# Designing a two-helix minibinder against a KTSC domain-containing protein

The surface this binder covers is mostly greasy, with charge at its edges. At one end, a phenylalanine and a proline sit close to a group of lysines and an arginine. A loop rich in leucine and isoleucine crosses the middle, and at the far end a helix offers small and polar residues. The target is the KTSC domain-containing protein from Idiomarina ramblicola, and the binder is a 74-residue minibinder.

Every structure here is predicted, and every verdict on binding comes from scoring those modelled interfaces, not from an experiment.

Target sequence: MFKRIQEQTHQLGDTQITVSYDRLTSRFVITSGSEVSYSKLLFFIPFTTSKVSISQTIYSVKILSLIIWRAKLLHNGLTVIPELLEKRRSKSIGSLVYSTLMGVLRVFS

Starting binder sequence: QNHNSSSAKLRKVSIALIFLGIFKSFMDKSIEEARRKAKEEGDDDDVELIDLTKEILQFHYYLKKFQILSLANQ

Computed backbone of the complex, before any changes:
């Protein structure tokens, strides 16, 4: 059940991209075909915006990796993919809900 | 040395509050940096998400602070 590498594929026009995150190293990668289009270590970087070239089109990737995860892809200021790693976002929200619940229970027990 | 059970407990409570304060300060700075960058880019959705995160952290901060202060009263 525990997965070190979280990944998801997306269809971007005629191009399929694979987005992956390594939970151990904090490396975030976008791959198109066999080519790595974007790679960044997110270690201690709560918010980042980078430009990425995919099939000769320039996109922007915005990554929020502070408590609640959100990674989106934009083209010309418009959101193309609202979340690149949906399971990672869901896990971050679930962990927050759980820690809030446990925190409240500790105060009243 | 004036150590007893009550004095040692109050010292531990004080240390815990100091670490909580340092953690809160670090997290507040990280959140403000993220908010500033999102605001500069005109990304209102990101600003809303960061503001929600800040409110949740503030709630957790007061919960933990209350837990620590409750130990001081035992």
């Amino acid at each position: 059940m525990f997965k070190r590498i979280q990944e998801q594929t997306h269809q971007l026009g005629d191009t399929q991209i694979t987005v992956s995150y390594d939970r151990l190293t904090s490396r975030f990668v976008i791959t198109s075909g066999s080519e790595v289009s974007y790679s960044k270590l997110l270690f201690f970087i709560p918010f980042t915006t980078s430009k990425v070239s995919i099939s000769q089109t320039i996109y922007s990737v915005k990554i929020l990796s502070l408590i609640i995860w959100r990674a989106k892809l934009l083209h010309n200021g418009l959101t193309v993919i609202p979340e690149l790693l949906e399971k990672r976002r869901s896990k971050s929200i679930g962990s927050l809900v759980y820690s809030t619940l446990m925190g409240v229970l500790r105060v009243f027990s | 040395q004036n150590h007893n059970s009550s004095s040692a407990k109050l010292r531990k409570v004080s240390i815990a509050l100091i670490f909580l304060g340092i953690f809160k300060s670090f997290m507040d700075k990280s959140i403000e940096e993220a908010r500033r960058k999102a605001k500069e880019e005109g990304d209102d959705d990101d600003v809303e998400l960061i503001d929600l995160t800040k409110e949740i952290l503030q709630f957790h901060y007061y919960l933990k602070k209350f837990q620590i202060l409750s130990l001081a009263n035992q």

In the starting design, the binder's helix 1 lies against the target's Phe47, with Glu41 reaching Thr49 and Lys62. Helix 2 runs from Arg70 and Leu64, past Ile67, to the target helix that carries Thr100, Val104 and Val107. Each design below is compared with the current lead, which at first is this starting design.

## H60V

Problem: His60, on the binder's helix 2, packs against the target's Ser99 and Thr100 and hydrogen-bonds to Thr100. Does H60V cost us anything in predicted binding to the target?

Solution: Yes, predicted binding is lost, and the lead stays as it was. Val60 has no reliably modelled position. Valine cannot form a side-chain hydrogen bond, which probably matters beside a serine and a threonine.

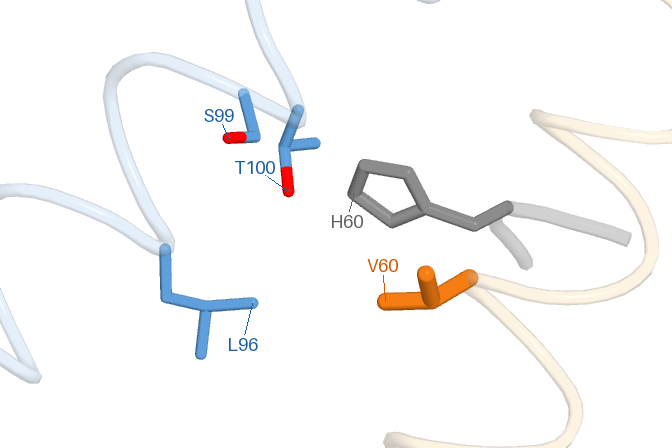
Close-up of H60V near the target's Leu96, Ser99 and Thr100, with the old side chain in gray, the new one in orange and the target's residues in blue. Each close-up shows one of several predicted models, with close polar atoms joined by dashes; the description keeps to bonds found in a majority of the models.

## A34I

Problem: Ala34, on helix 1, rests on the target's Phe47. Suppose A34I were present. Would this become a poorer binder of the target, as modelled?

Solution: No, it is predicted to be about as good as before, so the lead is kept. Ile34 touches Pro46 as well as Phe47, but Met27 loses Leu66 and Glu41 loses its packing on Thr49. The gain and the losses may roughly cancel.

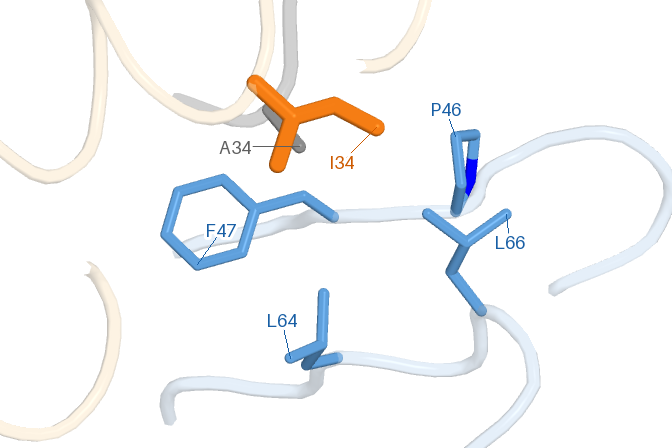
Close-up of A34I with the target's Pro46, Phe47, Leu64 and Leu66.

## A34L

Problem: The same alanine, still against Phe47, is now swapped for leucine. How does predicted binding shift, if at all, with the A34L variant?

Solution: It shifts downward, and the change is dropped. Leu34 cannot be placed with confidence. Leucine and isoleucine are equally greasy and similar in size, so the contacts do not explain why only one is tolerated.

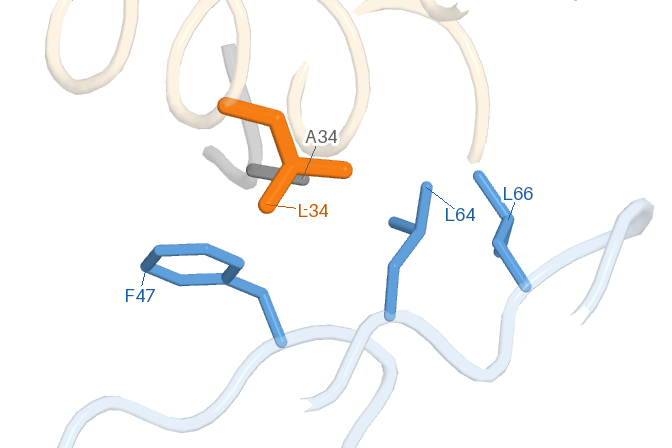
Close-up of A34L with the target's Phe47, Leu64 and Leu66.

## A34E

Problem: Position 34 now takes a charged side chain in place of the alanine that sits on Phe47. Is predicted binding lower or higher after A34E?

Solution: Neither; it is essentially the same, and the lead stands. Glu34 still packs on Phe47. Around it, Asp46 gains a salt bridge with Lys62, while Glu41 loses both its hydrogen bond to Thr49 and its packing there. Once again, gains and losses may offset each other.

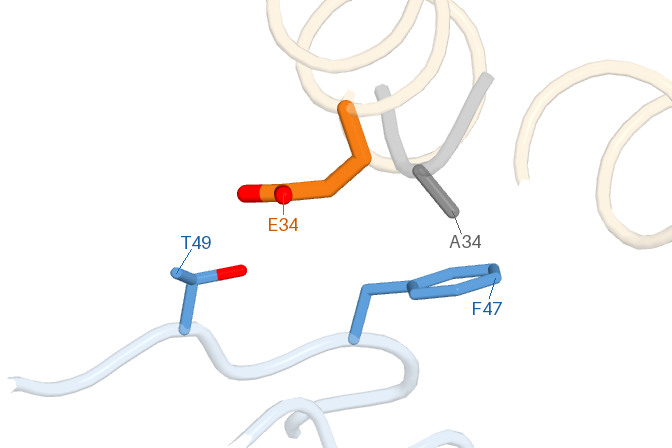
Close-up of A34E with the target's Phe47 and Thr49.

## M27Y

Problem: Met27, on helix 1, packs on the target's Leu66 and Ile67. Does the M27Y variant lose predicted affinity for the target?

Solution: No, it gains affinity by a large margin in the prediction, and M27Y becomes the current lead. Tyr27 packs on Pro46 and Leu66, and Ile50 newly reaches Phe47, although Glu41 gives up its contacts with Thr49. A likely reason is that a broad aromatic ring suits a greasy surface that includes a proline.

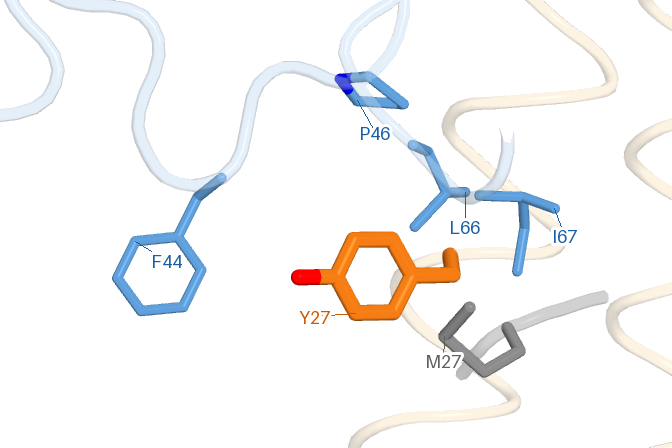
Close-up of M27Y with the target's Phe44, Pro46, Leu66 and Ile67.

## E48K/T53I

Problem: Two helix 2 residues change together. Glu48 has no steady contact with the target, while Thr53 packs on Leu66 and Ile67. Does E48K/T53I undermine what the current lead is predicted to do well?

Solution: No, it builds on it. Predicted binding improves, and both changes are carried forward. Lys48 still touches nothing steadily, whereas Ile53 packs on Leu64, Ile67 and Ile68. A greasier side chain plausibly suits this greasy stretch, but the pair was modelled only together, so the credit cannot be divided.

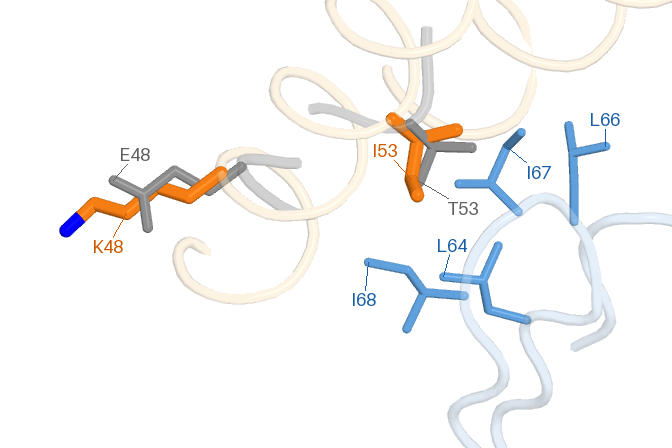
Close-up of E48K/T53I with the target's Leu64, Leu66, Ile67 and Ile68.

## F66L

Problem: Phe66, near the end of helix 2, packs on the target's Val107. Does F66L come at a cost in predicted binding?

Solution: No cost; predicted binding holds, though without a gain, so the lead is unchanged. Leu66 also packs on Val107. Either greasy side chain seems to satisfy this valine.

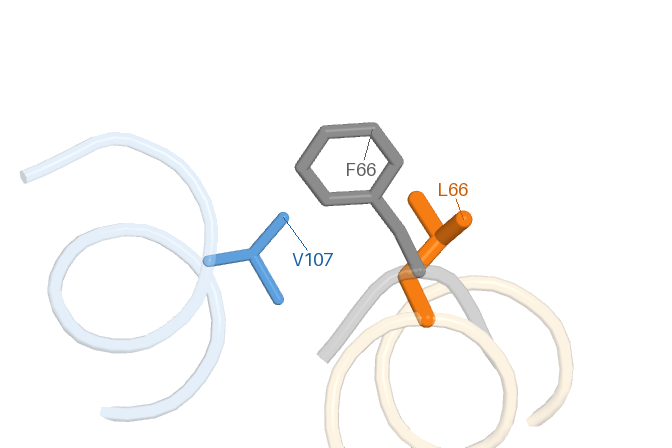
Close-up of F66L with the target's Val107.

## E41A/L63Q

Problem: Glu41 forms a salt bridge with the target's Lys62, and Leu63 packs on Gly103, Val104 and Val107. With E41A/L63Q in place, would the model show a poorer binder?

Solution: Yes, a much poorer one, and the pair is rejected. Ala41 has no steady contact, Gln63 keeps only Gly103, and Phe66 loses Val107. Losing a charge pair at one end and greasy packing at the other could each hurt, and this design cannot say which matters more.

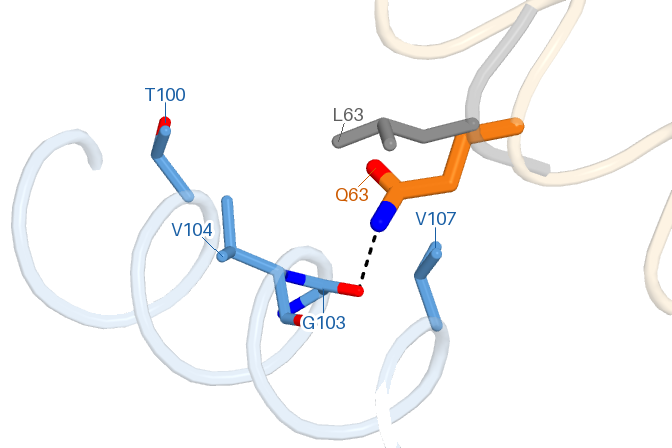
Close-up of the L63Q part of E41A/L63Q, with the target's Thr100, Gly103, Val104 and Val107.

## E41Y/F59M

Problem: Glu41, with its salt bridge to Lys62, becomes tyrosine, while Phe59, which packs on Thr100 and Val104, becomes methionine. Which way, if any, does E41Y/F59M move predicted binding?

Solution: Sharply downward, so the lead is kept. Tyr41 packs on Thr49 but has no negative charge to offer Lys62, and Met59 only grazes Thr100. Tyr27 also loses Leu66. The lost charge is a plausible cause, but the two changes are not separated here.

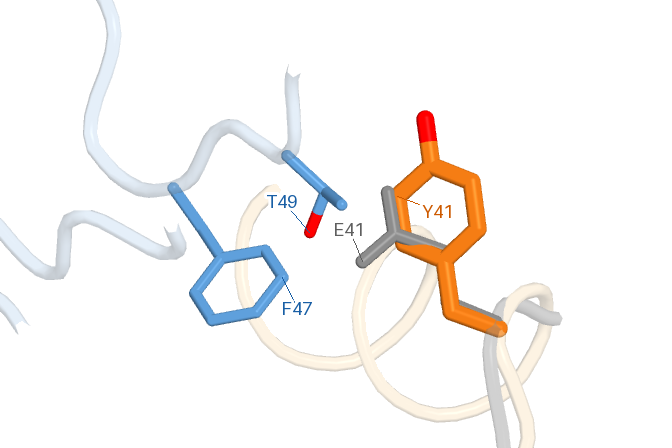
Close-up of the E41Y part of E41Y/F59M, with the old binder laid onto the new pose beside the target's Phe47 and Thr49.

## D46T

Problem: Asp46, at the start of helix 2, forms salt bridges with the target's Lys62, Arg70 and Lys72. Is predicted binding lower or higher after D46T?

Solution: Higher, and D46T joins the current lead. Thr46 packs on Phe47 and Arg70 and hydrogen-bonds to Arg70. The salt bridges at this position are gone, and Tyr27 no longer packs on Leu66. Threonine is both polar and partly greasy, which may suit a spot between an arginine and a phenylalanine.

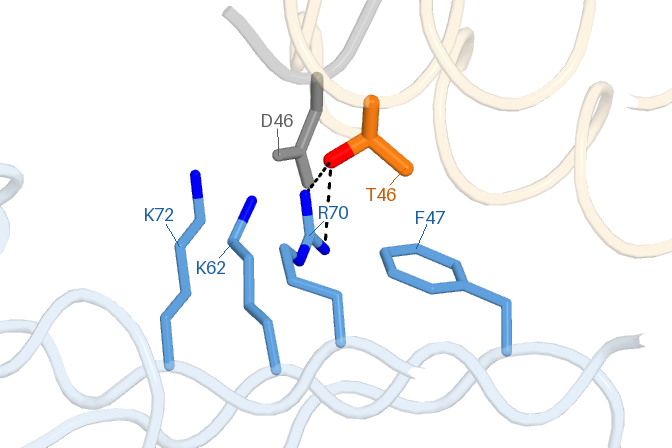
Close-up of D46T with the target's Phe47, Lys62, Arg70 and Lys72.

## S30Q/F66L

Problem: Ser30, on helix 1, makes only slight contact with Pro46 and Leu66, while Phe66 packs on Val107. Does the S30Q/F66L variant lose predicted affinity?

Solution: No, affinity is preserved in the model, but nothing is gained and the lead stays. Gln30 packs on Pro46, and Leu66 keeps Val107. The extra contact at the proline seems to add little.

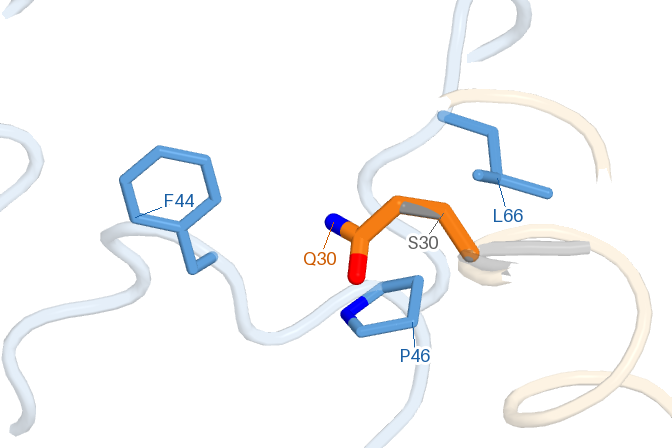
Close-up of the S30Q part of S30Q/F66L, with the target's Phe44, Pro46 and Leu66.

## K64Q

Problem: Lys64, on helix 2, sits near the target's Arg106, placing two positive charges close together. Does K64Q undermine the current lead's predicted strengths?

Solution: No, it keeps pace, though it does not pull ahead, so Lys64 remains. Gln64 has no steady contact. Removing the like charge brings no predicted benefit, which suggests that the repulsion was weak.

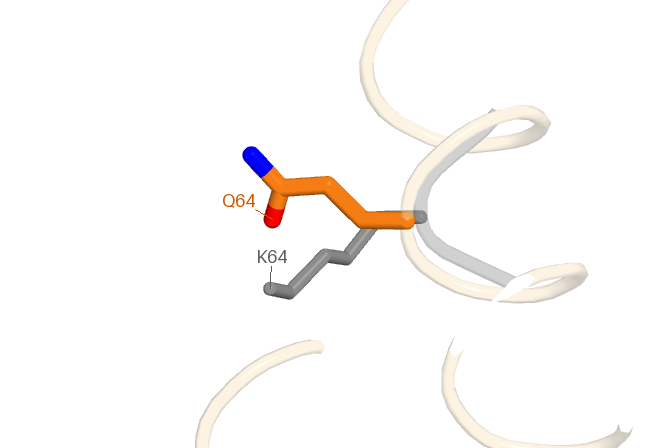
Close-up of K64Q, where no target residue is close enough to be drawn.

## F26L

Problem: Phe26, on helix 1, packs on the target's Phe44. Does F26L cost anything in predicted binding?

Solution: No cost; the prediction is about level, and the lead is unchanged. Leu26 has no steady contact with the target, so the packing on Phe44 appears to contribute little.

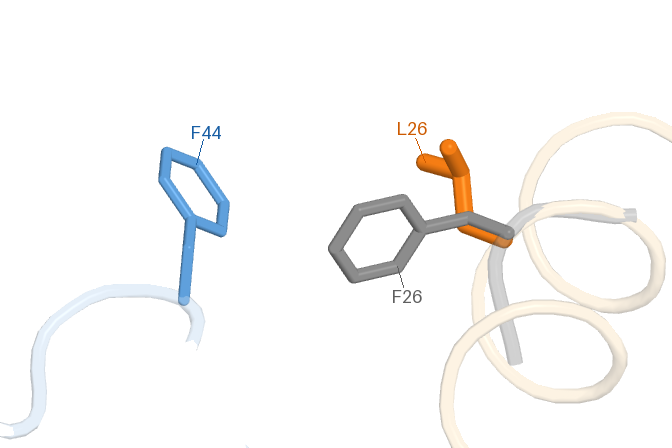
Close-up of F26L with the target's Phe44.

## E41F

Problem: Glu41 packs on and hydrogen-bonds to Thr49, and forms a salt bridge with Lys62. Suppose E41F were present. Would the binder be a poorer one, as modelled?

Solution: Yes, far poorer, and the change is rejected. Phe41 has no trustworthy position. Phenylalanine can supply neither the negative charge nor a side-chain hydrogen bond, a likely reason for the loss.

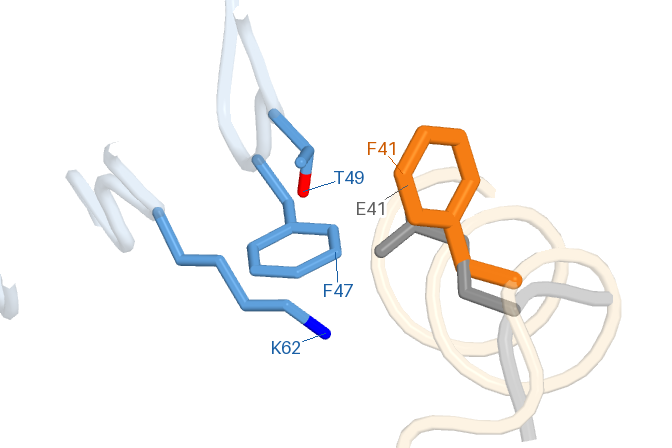
Close-up of E41F, with the variant laid onto the earlier design's pose beside the target's Phe47, Thr49 and Lys62.

## L57M

Problem: Leu57, on helix 2, packs on the target's Ile67. How does predicted binding shift, if at all, with L57M?

Solution: It doesn't shift noticeably, and the lead is kept. Met57 makes only light contact with Ile67 and Leu96, and Thr46 loses its packing on Arg70. Both side chains are greasy, which may be enough here.

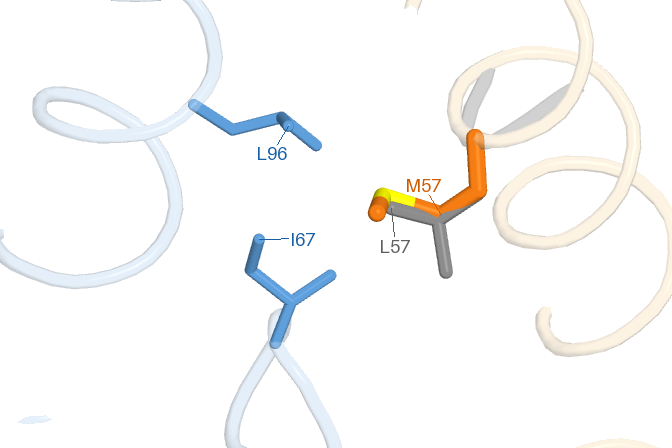
Close-up of L57M with the target's Ile67 and Leu96.

## F59M

Problem: Phe59 packs on Thr100 and Val104, and this time it changes alone. Is predicted binding lower or higher after F59M?

Solution: Neither; it is essentially the same, so Phe59 stays. Met59 makes only a faint contact with Thr100, which suggests that the aromatic packing is not critical.

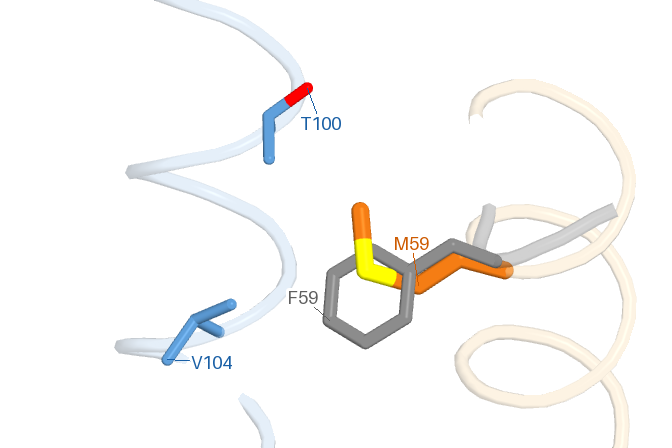
Close-up of F59M with the target's Thr100 and Val104.

## A38S

Problem: Ala38, on helix 1, packs on the target's Phe47. Does the A38S variant lose predicted affinity?

Solution: Yes, some affinity is lost in the prediction, and alanine is retained. Ser38 only skims Phe47 and Lys62, and Glu41 loses its hydrogen bond to Thr49. A polar hydroxyl is probably a poorer match for the phenylalanine.

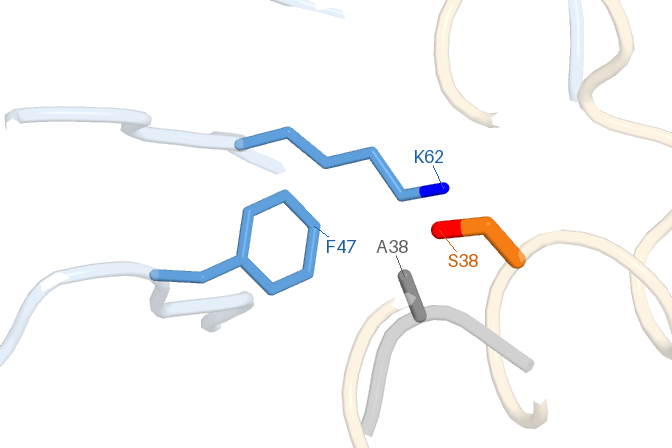
Close-up of A38S with the target's Phe47 and Lys62.

## The final design

The overall best is the lead carrying M27Y, E48K/T53I and D46T, predicted to bind far better than the starting design.

Final binder sequence: QNHNSSSAKLRKVSIALIFLGIFKSFYDKSIEEARRKAKEEGDDDTVKLIDLIKEILQFHYYLKKFQILSLANQ

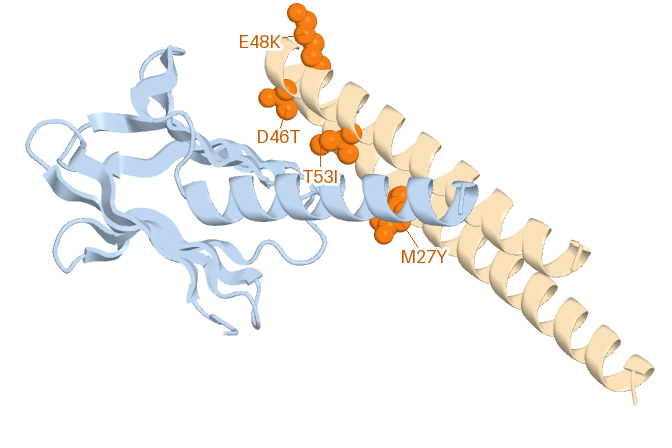
The whole final complex, with the target in pale blue, the binder in pale orange and the side chains that differ from the start shown as orange spheres.

## What this target wants from a binder

The predictions favor an acid at position 41, facing the target's Lys62 and Thr49. Phenylalanine there is strongly disfavored on its own, and alanine and tyrosine each appeared in a poor pair. Acids are not needed everywhere near the basic residues, however: at position 46, threonine is preferred to aspartate.

Against Phe47, position 38 favors a small, greasy alanine over serine. Position 34 accepts alanine, isoleucine or glutamate but not leucine, so neither size nor charge gives a simple rule. Tyrosine is strongly favored over methionine at position 27, although its modelled contacts fade in the final design, so packing alone may not explain its value.

Along the middle loop, isoleucine at position 53 looks favorable, with the caveat that it arrived with Lys48. Near Ser99 and Thr100, histidine at position 60 is preferred to valine. Leucine at position 63 is a sensible choice beside Val104, though its replacement was modelled only together with a change at 41.

Positions 26, 57, 59 and 66 tolerate the other greasy side chains tried, and Lys64 can become glutamine without predicted harm. The broad lesson is to protect the acid at 41, the alanine at 38 and the histidine at 60, and to avoid assuming that an added contact, or one fewer like charge, will improve binding.